# Reading an Antibody Interface with a Bacterial Antitoxin

A phenylalanine sits on a helix of the target, a bacterial addiction module antitoxin, among hydrophobic side chains bordered by charged ones. The binder facing it is an antibody Fv. Every structure and binding effect here is computed rather than measured.

Target sequence: MTKDEPSIVAVVVTSSFKRELKDLKKRYPSIRVDLEPTIKQLEAGETPGDQISGTGYTVYKVRISNRDAKRGKSGGYRVIYYICTPLKVLLVALYSKSDRSDIPADEVKELIQQANKELETENS

Starting antibody: VH: QVQLVQSGAEVKKPGASVKVSCKGSGYTFTLHKTHWVRQAPGQRLEWIGEIHPFFEITRYNQKFKGRVTLTVDISASTAYMELSSLRSEDTAVYYCARGNRFNPARDIWGQGTLVTVSS VL: DVVMTQSPLSLPVTPGEPASISCRSSQSSPYPYLLLLLNWYLQKPGQSPQLLIYGLSNRASGVPDRFSGSGSGTDFTLKISRVEAEDVGVYYCMQLMQIPRTFGQGTKVEIK

This is the structural model for those sequences.
Amino acid sequence: MTKDEPSIVAVVVTSSFKRELKDLKKRYPSIRVDLEPTIKQLEAGETPGDQISGTGYTVYKVRISNRDAKRGKSGGYRVIYYICTPLKVLLVALYSKSDRSDIPADEVKELIQQANKELETENS
Amino acid sequence: QVQLVQSGAEVKKPGASVKVSCKGSGYTFTLHKTHWVRQAPGQRLEWIGEIHPFFEITRYNQKFKGRVTLTVDISASTAYMELSSLRSEDTAVYYCARGNRFNPARDIWGQGTLVTVSS
Amino acid sequence: DVVMTQSPLSLPVTPGEPASISCRSSQSSPYPYLLLLLNWYLQKPGQSPQLLIYGLSNRASGVPDRFSGSGSGTDFTLKISRVEAEDVGVYYCMQLMQIPRTFGQGTKVEIK
Repeated sequence: MTKDEPSIVAVVVTSSFKRELKDLKKRYPSIRVDLEPTIKQLEAGETPGDQISGTGYTVYKVRISNRDAKRGKSGGYRVIYYICTPLKVLLVALYSKSDRSDIPADEVKELIQQANKELETENS
Repeated sequence: QVQLVQSGAEVKKPGASVKVSCKGSGYTFTLHKTHWVRQAPGQRLEWIGEIHPFFEITRYNQKFKGRVTLTVDISASTAYMELSSLRSEDTAVYYCARGNRFNPARDIWGQGTLVTVSS
Repeated sequence: DVVMTQSPLSLPVTPGEPASISCRSSQSSPYPYLLLLLNWYLQKPGQSPQLLIYGLSNRASGVPDRFSGSGSGTDFTLKISRVEAEDVGVYYCMQLMQIPRTFGQGTKVEIK
């Protein structure tokens, strides 16, 4: 008997993440299927990946396999997400390792600040 | 203005399927899950499932999982609930609701869609 | 499934008097902050449900301060300090701690 996983954390998609997914989907049509296990982990309150220091926020980078790319996770996706509250997570960046190797902490901080502004506008 | 507008009432025979639409406006559709809830006459509210419109990730009440399918059309800002193999017990008002866990004070419900299943 | 049990199921009231509705869950949350995943809804006659209280005790936008929610463990309470005629309808508690999300049976509040 398969048990449904808890869904207690809101996973919020930012404008930046949405644009990056749209662009990557053109090359990698299975991207949503590849992301789904990680989205479900986040909804369950798990924090996959490694923390990024130097931003002033609680933020993680998680590596995700890319089934449309050939071999290895080194050619896979990277998702940057920010723990806004214990019940709310923001997806602030998405990139392929083939397009860039890393995102500097200052750029991550800017993406989080922009994402927080977006949430304030949506809620007002 | 934030609102959810549902498709009109349906009358169906047992064994048929029904597909109810729920068009959202006045908010960013991809930021909010859509929940589906029904209420049979004189009965409590019953949660059917939810869909994350950006990822199209669904979660279902297992009571319905074999018979219900939730989908979205992001370009139309519209969520759909399809219920198959209808029985008379499925006669109910079906609601969609925008779930907003990061600001629940702004919970919004559709007007409801009466589905009548009669032999 | 988490079973939500409301009491009473029918609550006739006189306007101006207080009212209290109880909701009990069949399971407790292991995390204190997850108690915030308990909502109350009012369904007025002929209308869609509307949110009154979210996260145990927070009033939704536009909800008067005569409504208050509280609880701990498996026991939750909605109070109306002074019932008004516009408060008639069926009140539901709902848990969002687990899938499926579940509602109580409803409490019908009516003027006697």

Numbering is sequential along each chain. Antibody residues are marked heavy-chain or light-chain, and unmarked residues are the target's. Each trial makes swaps in the template, the best design so far.

## Heavy-chain glutamate 50 to asparagine; light-chain tyrosine 33 to methionine

What does giving up a charge and a ring do?

Result: Predicted binding is weaker. Light-chain Met33 still meets Pro86 and Leu87, but heavy-chain Asn50 loses a marginal contact with Ser7, and light-chain Arg101 loses its hydrogen bond to Ser7's backbone.

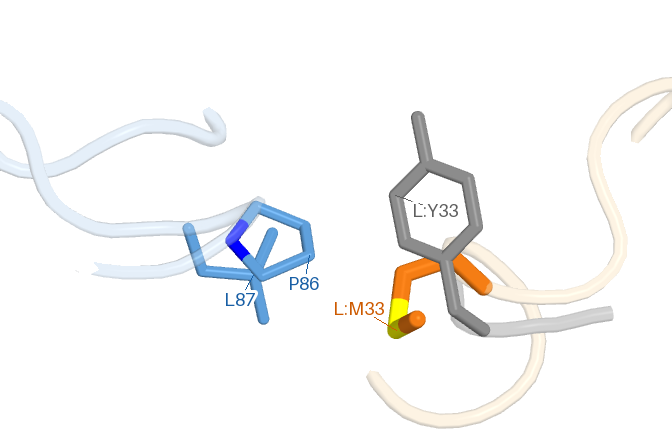
Light-chain tyrosine 33 (gray) to methionine (orange), beside target Pro86 and Leu87 (blue). These views use one predicted model apiece and draw its polar contacts as dashes; the description keeps to bonds found in a majority of the models.

## Heavy-chain tyrosine 27 to leucine and phenylalanine 54 to aspartate

How do smaller replacements for two aromatics fare?

Result: Predicted binding is about the same, and the template stays. Heavy-chain Phe54 lies against Val13, Phe17, Lys18 and Leu21, whereas aspartate keeps only Val13. Heavy-chain Phe55 gains Leu35, perhaps compensating. Heavy-chain position 27 has no lasting contact either way.

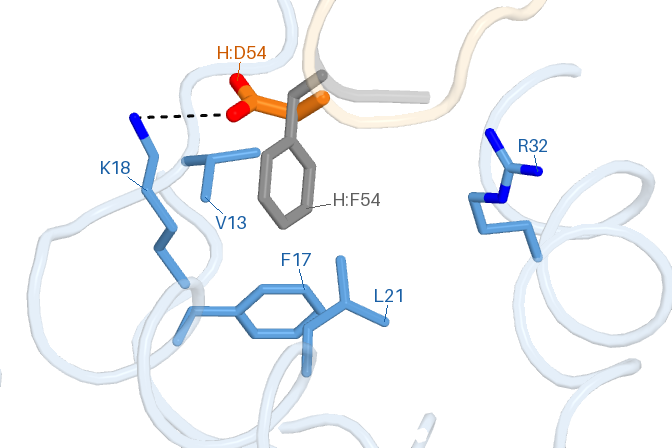
Heavy-chain phenylalanine 54 to aspartate, near target Val13, Phe17 and Leu21.

## Heavy-chain glutamate 50 to threonine, phenylalanine 54 to glutamate and phenylalanine 102 to glutamate

What if acids replace two rings?

Result: The calculation strongly disfavors this variant and cannot place it reliably. Heavy-chain Phe102 normally covers Val12, Lys88 and Leu119, a largely nonpolar patch where burying a charge is probably costly.

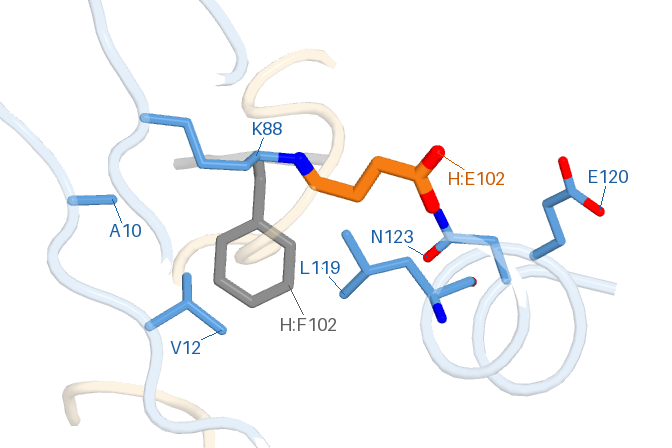
Heavy-chain phenylalanine 102 to glutamate, near target Val12, Lys88 and Leu119.

## Heavy-chain phenylalanine 54 to isoleucine; light-chain tyrosine 33 to lysine

What if a branched hydrocarbon and a base replace two rings?

Result: Predicted binding is stronger, and both swaps enter the template. Heavy-chain Ile54 retains Val13 and Lys18, while heavy-chain Phe55 gains Leu35, possibly given room by its smaller neighbor. Light-chain Lys33 lets go of Pro86 and Leu87. Neither swap can be credited alone.

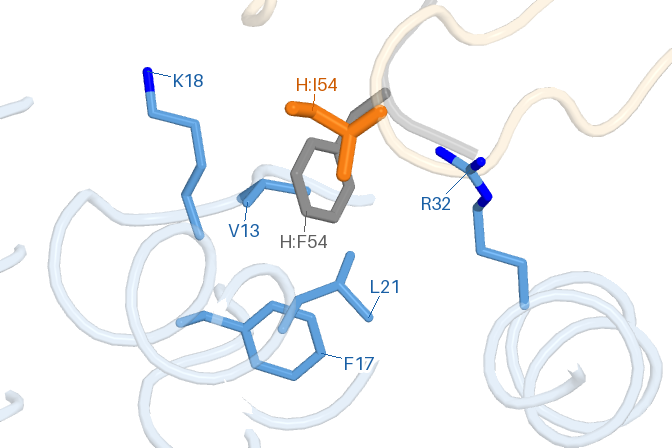
Heavy-chain phenylalanine 54 to isoleucine, near target Val13 and Lys18.

## Heavy-chain histidine 52 to phenylalanine, phenylalanine 55 to tryptophan and isoleucine 57 to aspartate

How does one loop respond to larger rings and an acid?

Result: It underperforms badly in silico, with no dependable structure. In the template, heavy-chain Phe55 nestles among Val13, Phe17, Leu21, Leu35, Ile39 and Leu91, and heavy-chain Ile57 touches Glu36 and Ile39. Tryptophan may fit awkwardly, and aspartate may repel Glu36.

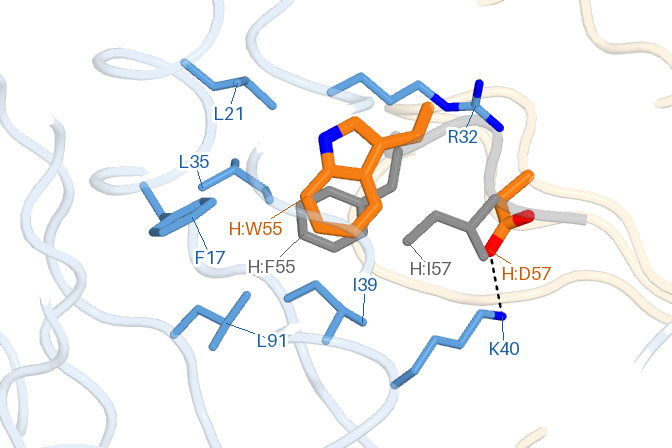
Heavy-chain phenylalanine 55 to tryptophan and isoleucine 57 to aspartate, near target Phe17 and Ile39.

## Heavy-chain glutamate 56 to tyrosine and arginine 101 to lysine; light-chain leucine 35 to lysine

What follows from a more positive surface?

Result: Predicted binding is much weaker. Heavy-chain Tyr56 touches Arg32 without glutamate's salt bridge, and light-chain Lys35 gives up leucine's packing against Pro86 and Leu87. Either loss could matter. Heavy-chain Lys101 keeps the Ala10 contact.

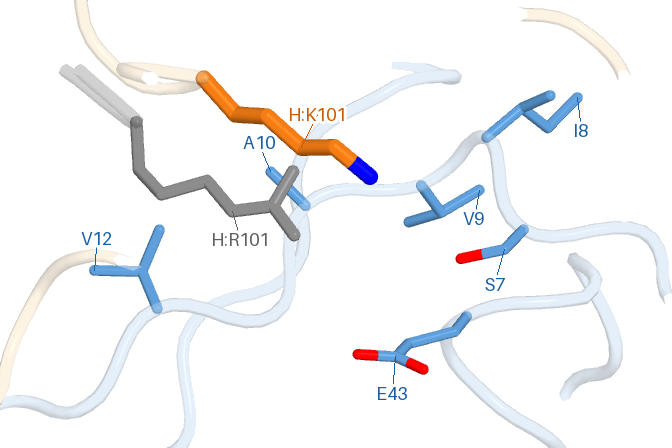
Heavy-chain arginine 101 to lysine, near target Ile8 and Ala10.

## Light-chain glutamine 27 to arginine and isoleucine 99 to lysine

How do bases fare near the target's Asp4 and Glu5?

Result: They are heavily disfavored by the calculation, which finds no trustworthy placement. Light-chain Ile99 normally rests against Glu5 and Ser7 and pairs backbones with Glu5. That close fit may matter more than complementary charge.

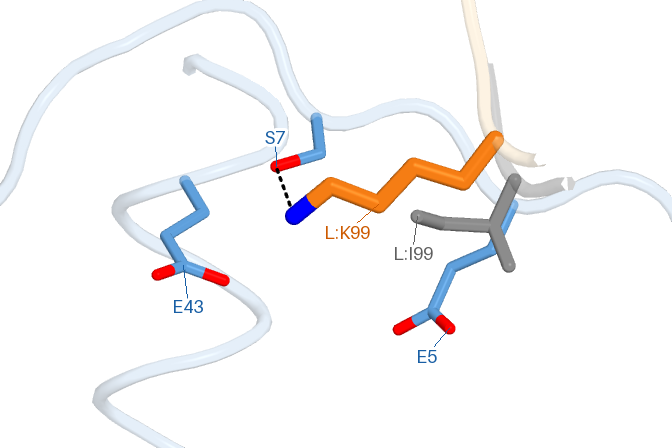
Light-chain isoleucine 99 to lysine, near target Glu5 and Ser7.

## Heavy-chain lysine 33 to arginine and phenylalanine 102 to methionine; light-chain tyrosine 31 to phenylalanine

What do chemically conservative swaps change?

Result: Predicted binding is far weaker. Heavy-chain Arg33 preserves the Glu43 salt bridge, and light-chain Phe31 stays on Ile8. Heavy-chain Met102 keeps Val12 but trades Leu119 and Glu122 for Lys88, suggesting that a flexible chain covers this helix less well than a ring.

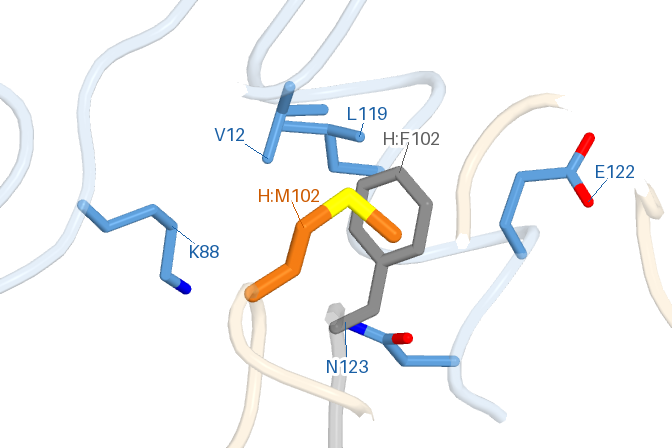
Heavy-chain phenylalanine 102 to methionine, near target Val12, Lys88 and Leu119.

## Heavy-chain glutamate 56 to aspartate and arginine 59 to methionine

What if an acid shortens and a base turns neutral?

Result: The pair greatly underperforms in silico, leaving its placement uncertain. Methionine cannot reproduce the salt bridges from heavy-chain Arg59 to Glu5 and Glu43, plausibly the main cost. Heavy-chain Asp56 may also fall short of Arg32.

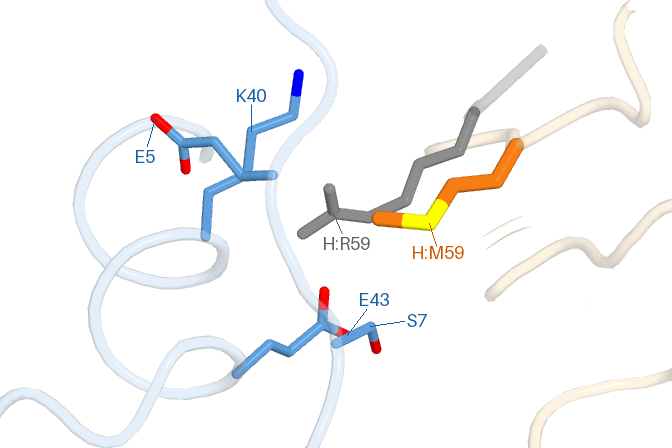
Heavy-chain arginine 59 to methionine, near target Glu5, Lys40 and Glu43.

## Heavy-chain threonine 30 to serine and proline 104 to glutamine; light-chain lysine 33 to tyrosine

What happens when tyrosine returns alongside two polar swaps?

Result: The calculation favors the combination, which becomes the template. Light-chain Tyr33 again lays its ring against nonpolar Pro86 and Leu87. Heavy-chain Ser30 keeps the hydrogen bond to Lys18, and heavy-chain position 104 has no persistent contact before or after. Their separate contributions are unresolved.

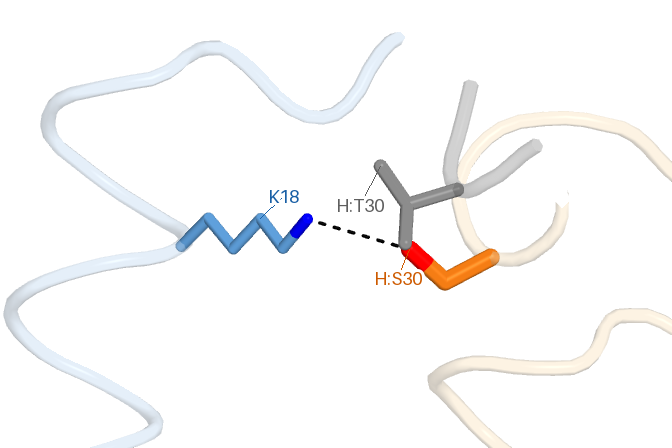
Heavy-chain threonine 30 to serine, beside target Lys18.

## Light-chain tyrosine 33 to tryptophan and leucine 34 to alanine

What if one side chain grows while its neighbor shrinks?

Result: The calculation is roughly indifferent, so the template stands. Light-chain Trp33 keeps Pro86 but not Leu87, and light-chain Ala34 no longer reaches Ile8. New contacts, including heavy-chain Ile54 against Leu21, may offset this.

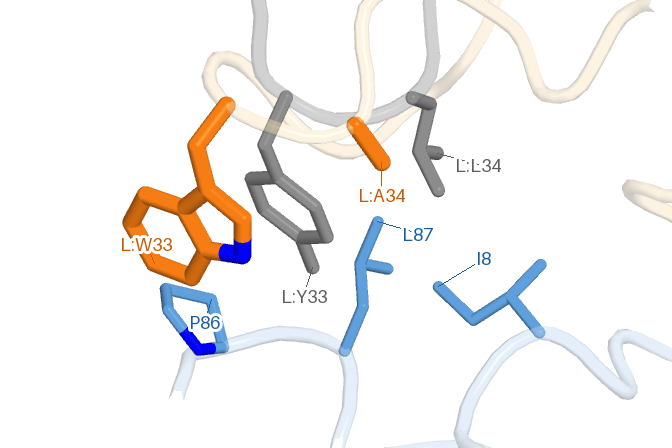
Light-chain tyrosine 33 to tryptophan and leucine 34 to alanine, near target Ile8, Pro86 and Leu87.

## Heavy-chain histidine 52 to tyrosine; light-chain tyrosine 31 to leucine

What comes of adding one tyrosine and removing another?

Result: This variant outperforms the template in silico and replaces it. Where histidine only grazes Val11 and Val13, heavy-chain Tyr52 hydrogen-bonds to Val11's backbone, probably thanks to its longer reach. Light-chain Leu31 adds hydrophobic contact with Ile8, so both swaps may contribute.

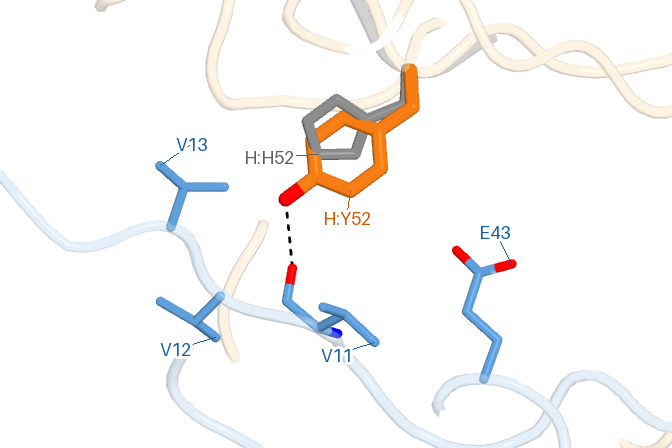
Heavy-chain histidine 52 to tyrosine, near target Val11 and Val13.

## Heavy-chain glutamate 56 to aspartate; light-chain leucine 35 to arginine and arginine 101 to tyrosine

How does rearranging these charges play out?

Result: Predicted binding is essentially unchanged, and the swaps are not kept. Heavy-chain Asp56 loses the Arg32 salt bridge, suggesting it is dispensable here. Light-chain Tyr101 preserves the hydrogen bond to Ser7's backbone and adds Pro6, while light-chain position 35 remains disengaged.

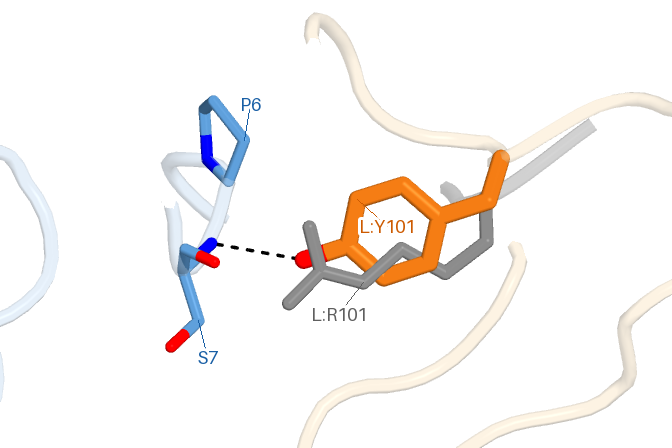
Light-chain arginine 101 to tyrosine, beside target Pro6 and Ser7.

## Heavy-chain phenylalanine 55 to leucine, glutamate 56 to tyrosine and arginine 101 to glutamate

What if a ring moves along the loop and a charge reverses?

Result: The variant is disfavored by the calculation. Heavy-chain Leu55 keeps only Val13 and Ile39, apparently underfilling the pocket. Heavy-chain Tyr56 and heavy-chain Glu101 also forfeit salt bridges to Arg32 and Glu122, respectively.

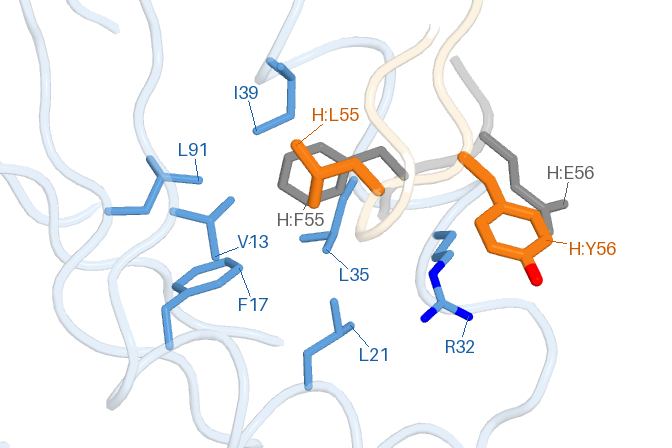
Heavy-chain phenylalanine 55 to leucine and glutamate 56 to tyrosine, near target Phe17, Arg32 and Ile39.

## Heavy-chain tyrosine 52 to histidine and phenylalanine 102 to tyrosine

What if histidine returns while another ring gains a hydroxyl?

Result: Predicted binding is weaker, and the antibody shifts position. Heavy-chain His52 touches Val13 but lacks the Val11 hydrogen bond. Heavy-chain Tyr102 leaves Val12 and lies against Leu119, Glu120 and Asn123, perhaps because its hydroxyl prefers polar surroundings.

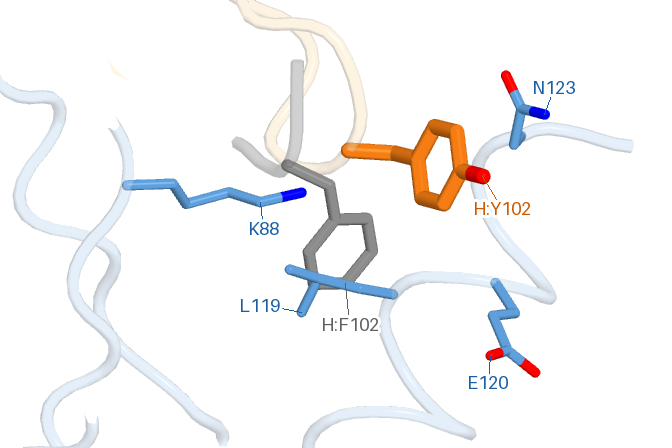
Heavy-chain phenylalanine 102 to tyrosine, near target Lys88, Leu119 and Asn123, with the old binder overlaid on the new pose.

## Heavy-chain lysine 33 to glycine and phenylalanine 55 to tryptophan; light-chain serine 29 to glycine

How do two glycines and a larger ring fare?

Result: They underperform by a wide margin in silico. Heavy-chain Gly33 loses the Glu43 salt bridge, and light-chain Gly29 a faint Ile8 contact. Heavy-chain Trp55 occupies the pocket but misses Leu21, and heavy-chain Tyr52 loses its Val11 bond, hinting that extra bulk disturbs the loop.

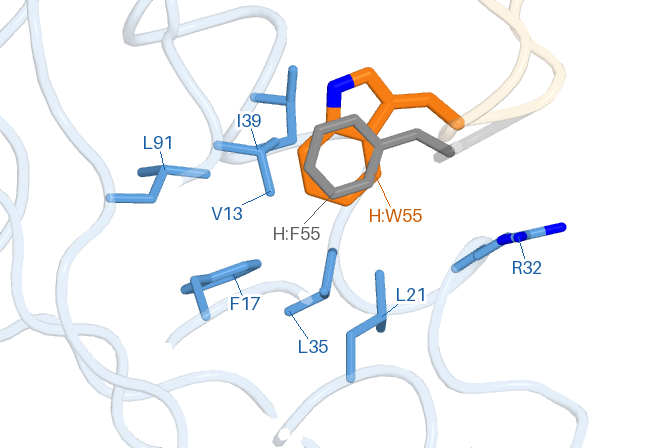
Heavy-chain phenylalanine 55 to tryptophan, near target Phe17, Leu21 and Ile39.

## The final template

The best design comes from the trial pairing heavy-chain Tyr52 with light-chain Leu31. It also carries heavy-chain Ser30, heavy-chain Ile54 and heavy-chain Gln104. Its predicted binding is far stronger than the starting antibody's, and its interface is modelled with confidence.

Final antibody: VH: QVQLVQSGAEVKKPGASVKVSCKGSGYTFSLHKTHWVRQAPGQRLEWIGEIYPIFEITRYNQKFKGRVTLTVDISASTAYMELSSLRSEDTAVYYCARGNRFNQARDIWGQGTLVTVSS VL: DVVMTQSPLSLPVTPGEPASISCRSSQSSPLPYLLLLLNWYLQKPGQSPQLLIYGLSNRASGVPDRFSGSGSGTDFTLKISRVEAEDVGVYYCMQLMQIPRTFGQGTKVEIK

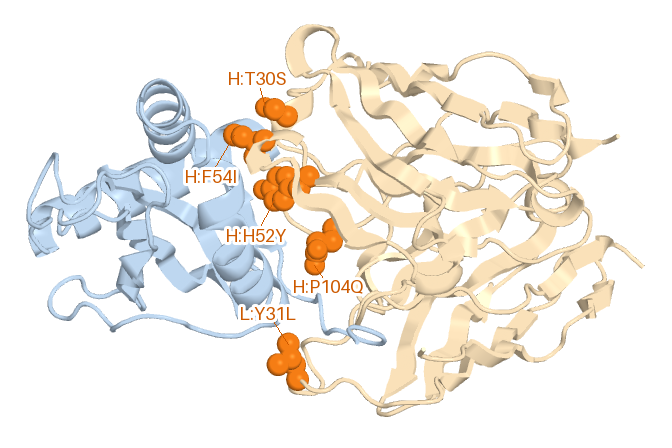
The final complex, with the target pale blue, the binder pale orange and side chains that differ from the start as orange spheres.

## What this target wants

Because the swaps come in groups, preferences at single positions are inferences. The predictions favor a hydrophobic center, with heavy-chain Phe55 in the Phe17 pocket, isoleucines at heavy-chain positions 54 and 57, and heavy-chain Phe102 across Val12 and Leu119.

Around that center, they favor hydrogen bonds to the target's backbone, from heavy-chain Tyr52 to Val11 and from arginine or tyrosine at light-chain position 101 to Ser7. Bases suit the acidic rim: heavy-chain Lys33 and heavy-chain Arg59 meet Glu43, and heavy-chain Arg101 meets Glu122. Nonpolar light-chain Leu31 and light-chain Ile99 line the target's N-terminal loop.

The calculation disfavors combinations that replace either central phenylalanine, even conservatively, remove the bases facing Glu43, or put a charge at heavy-chain position 57 or light-chain position 99.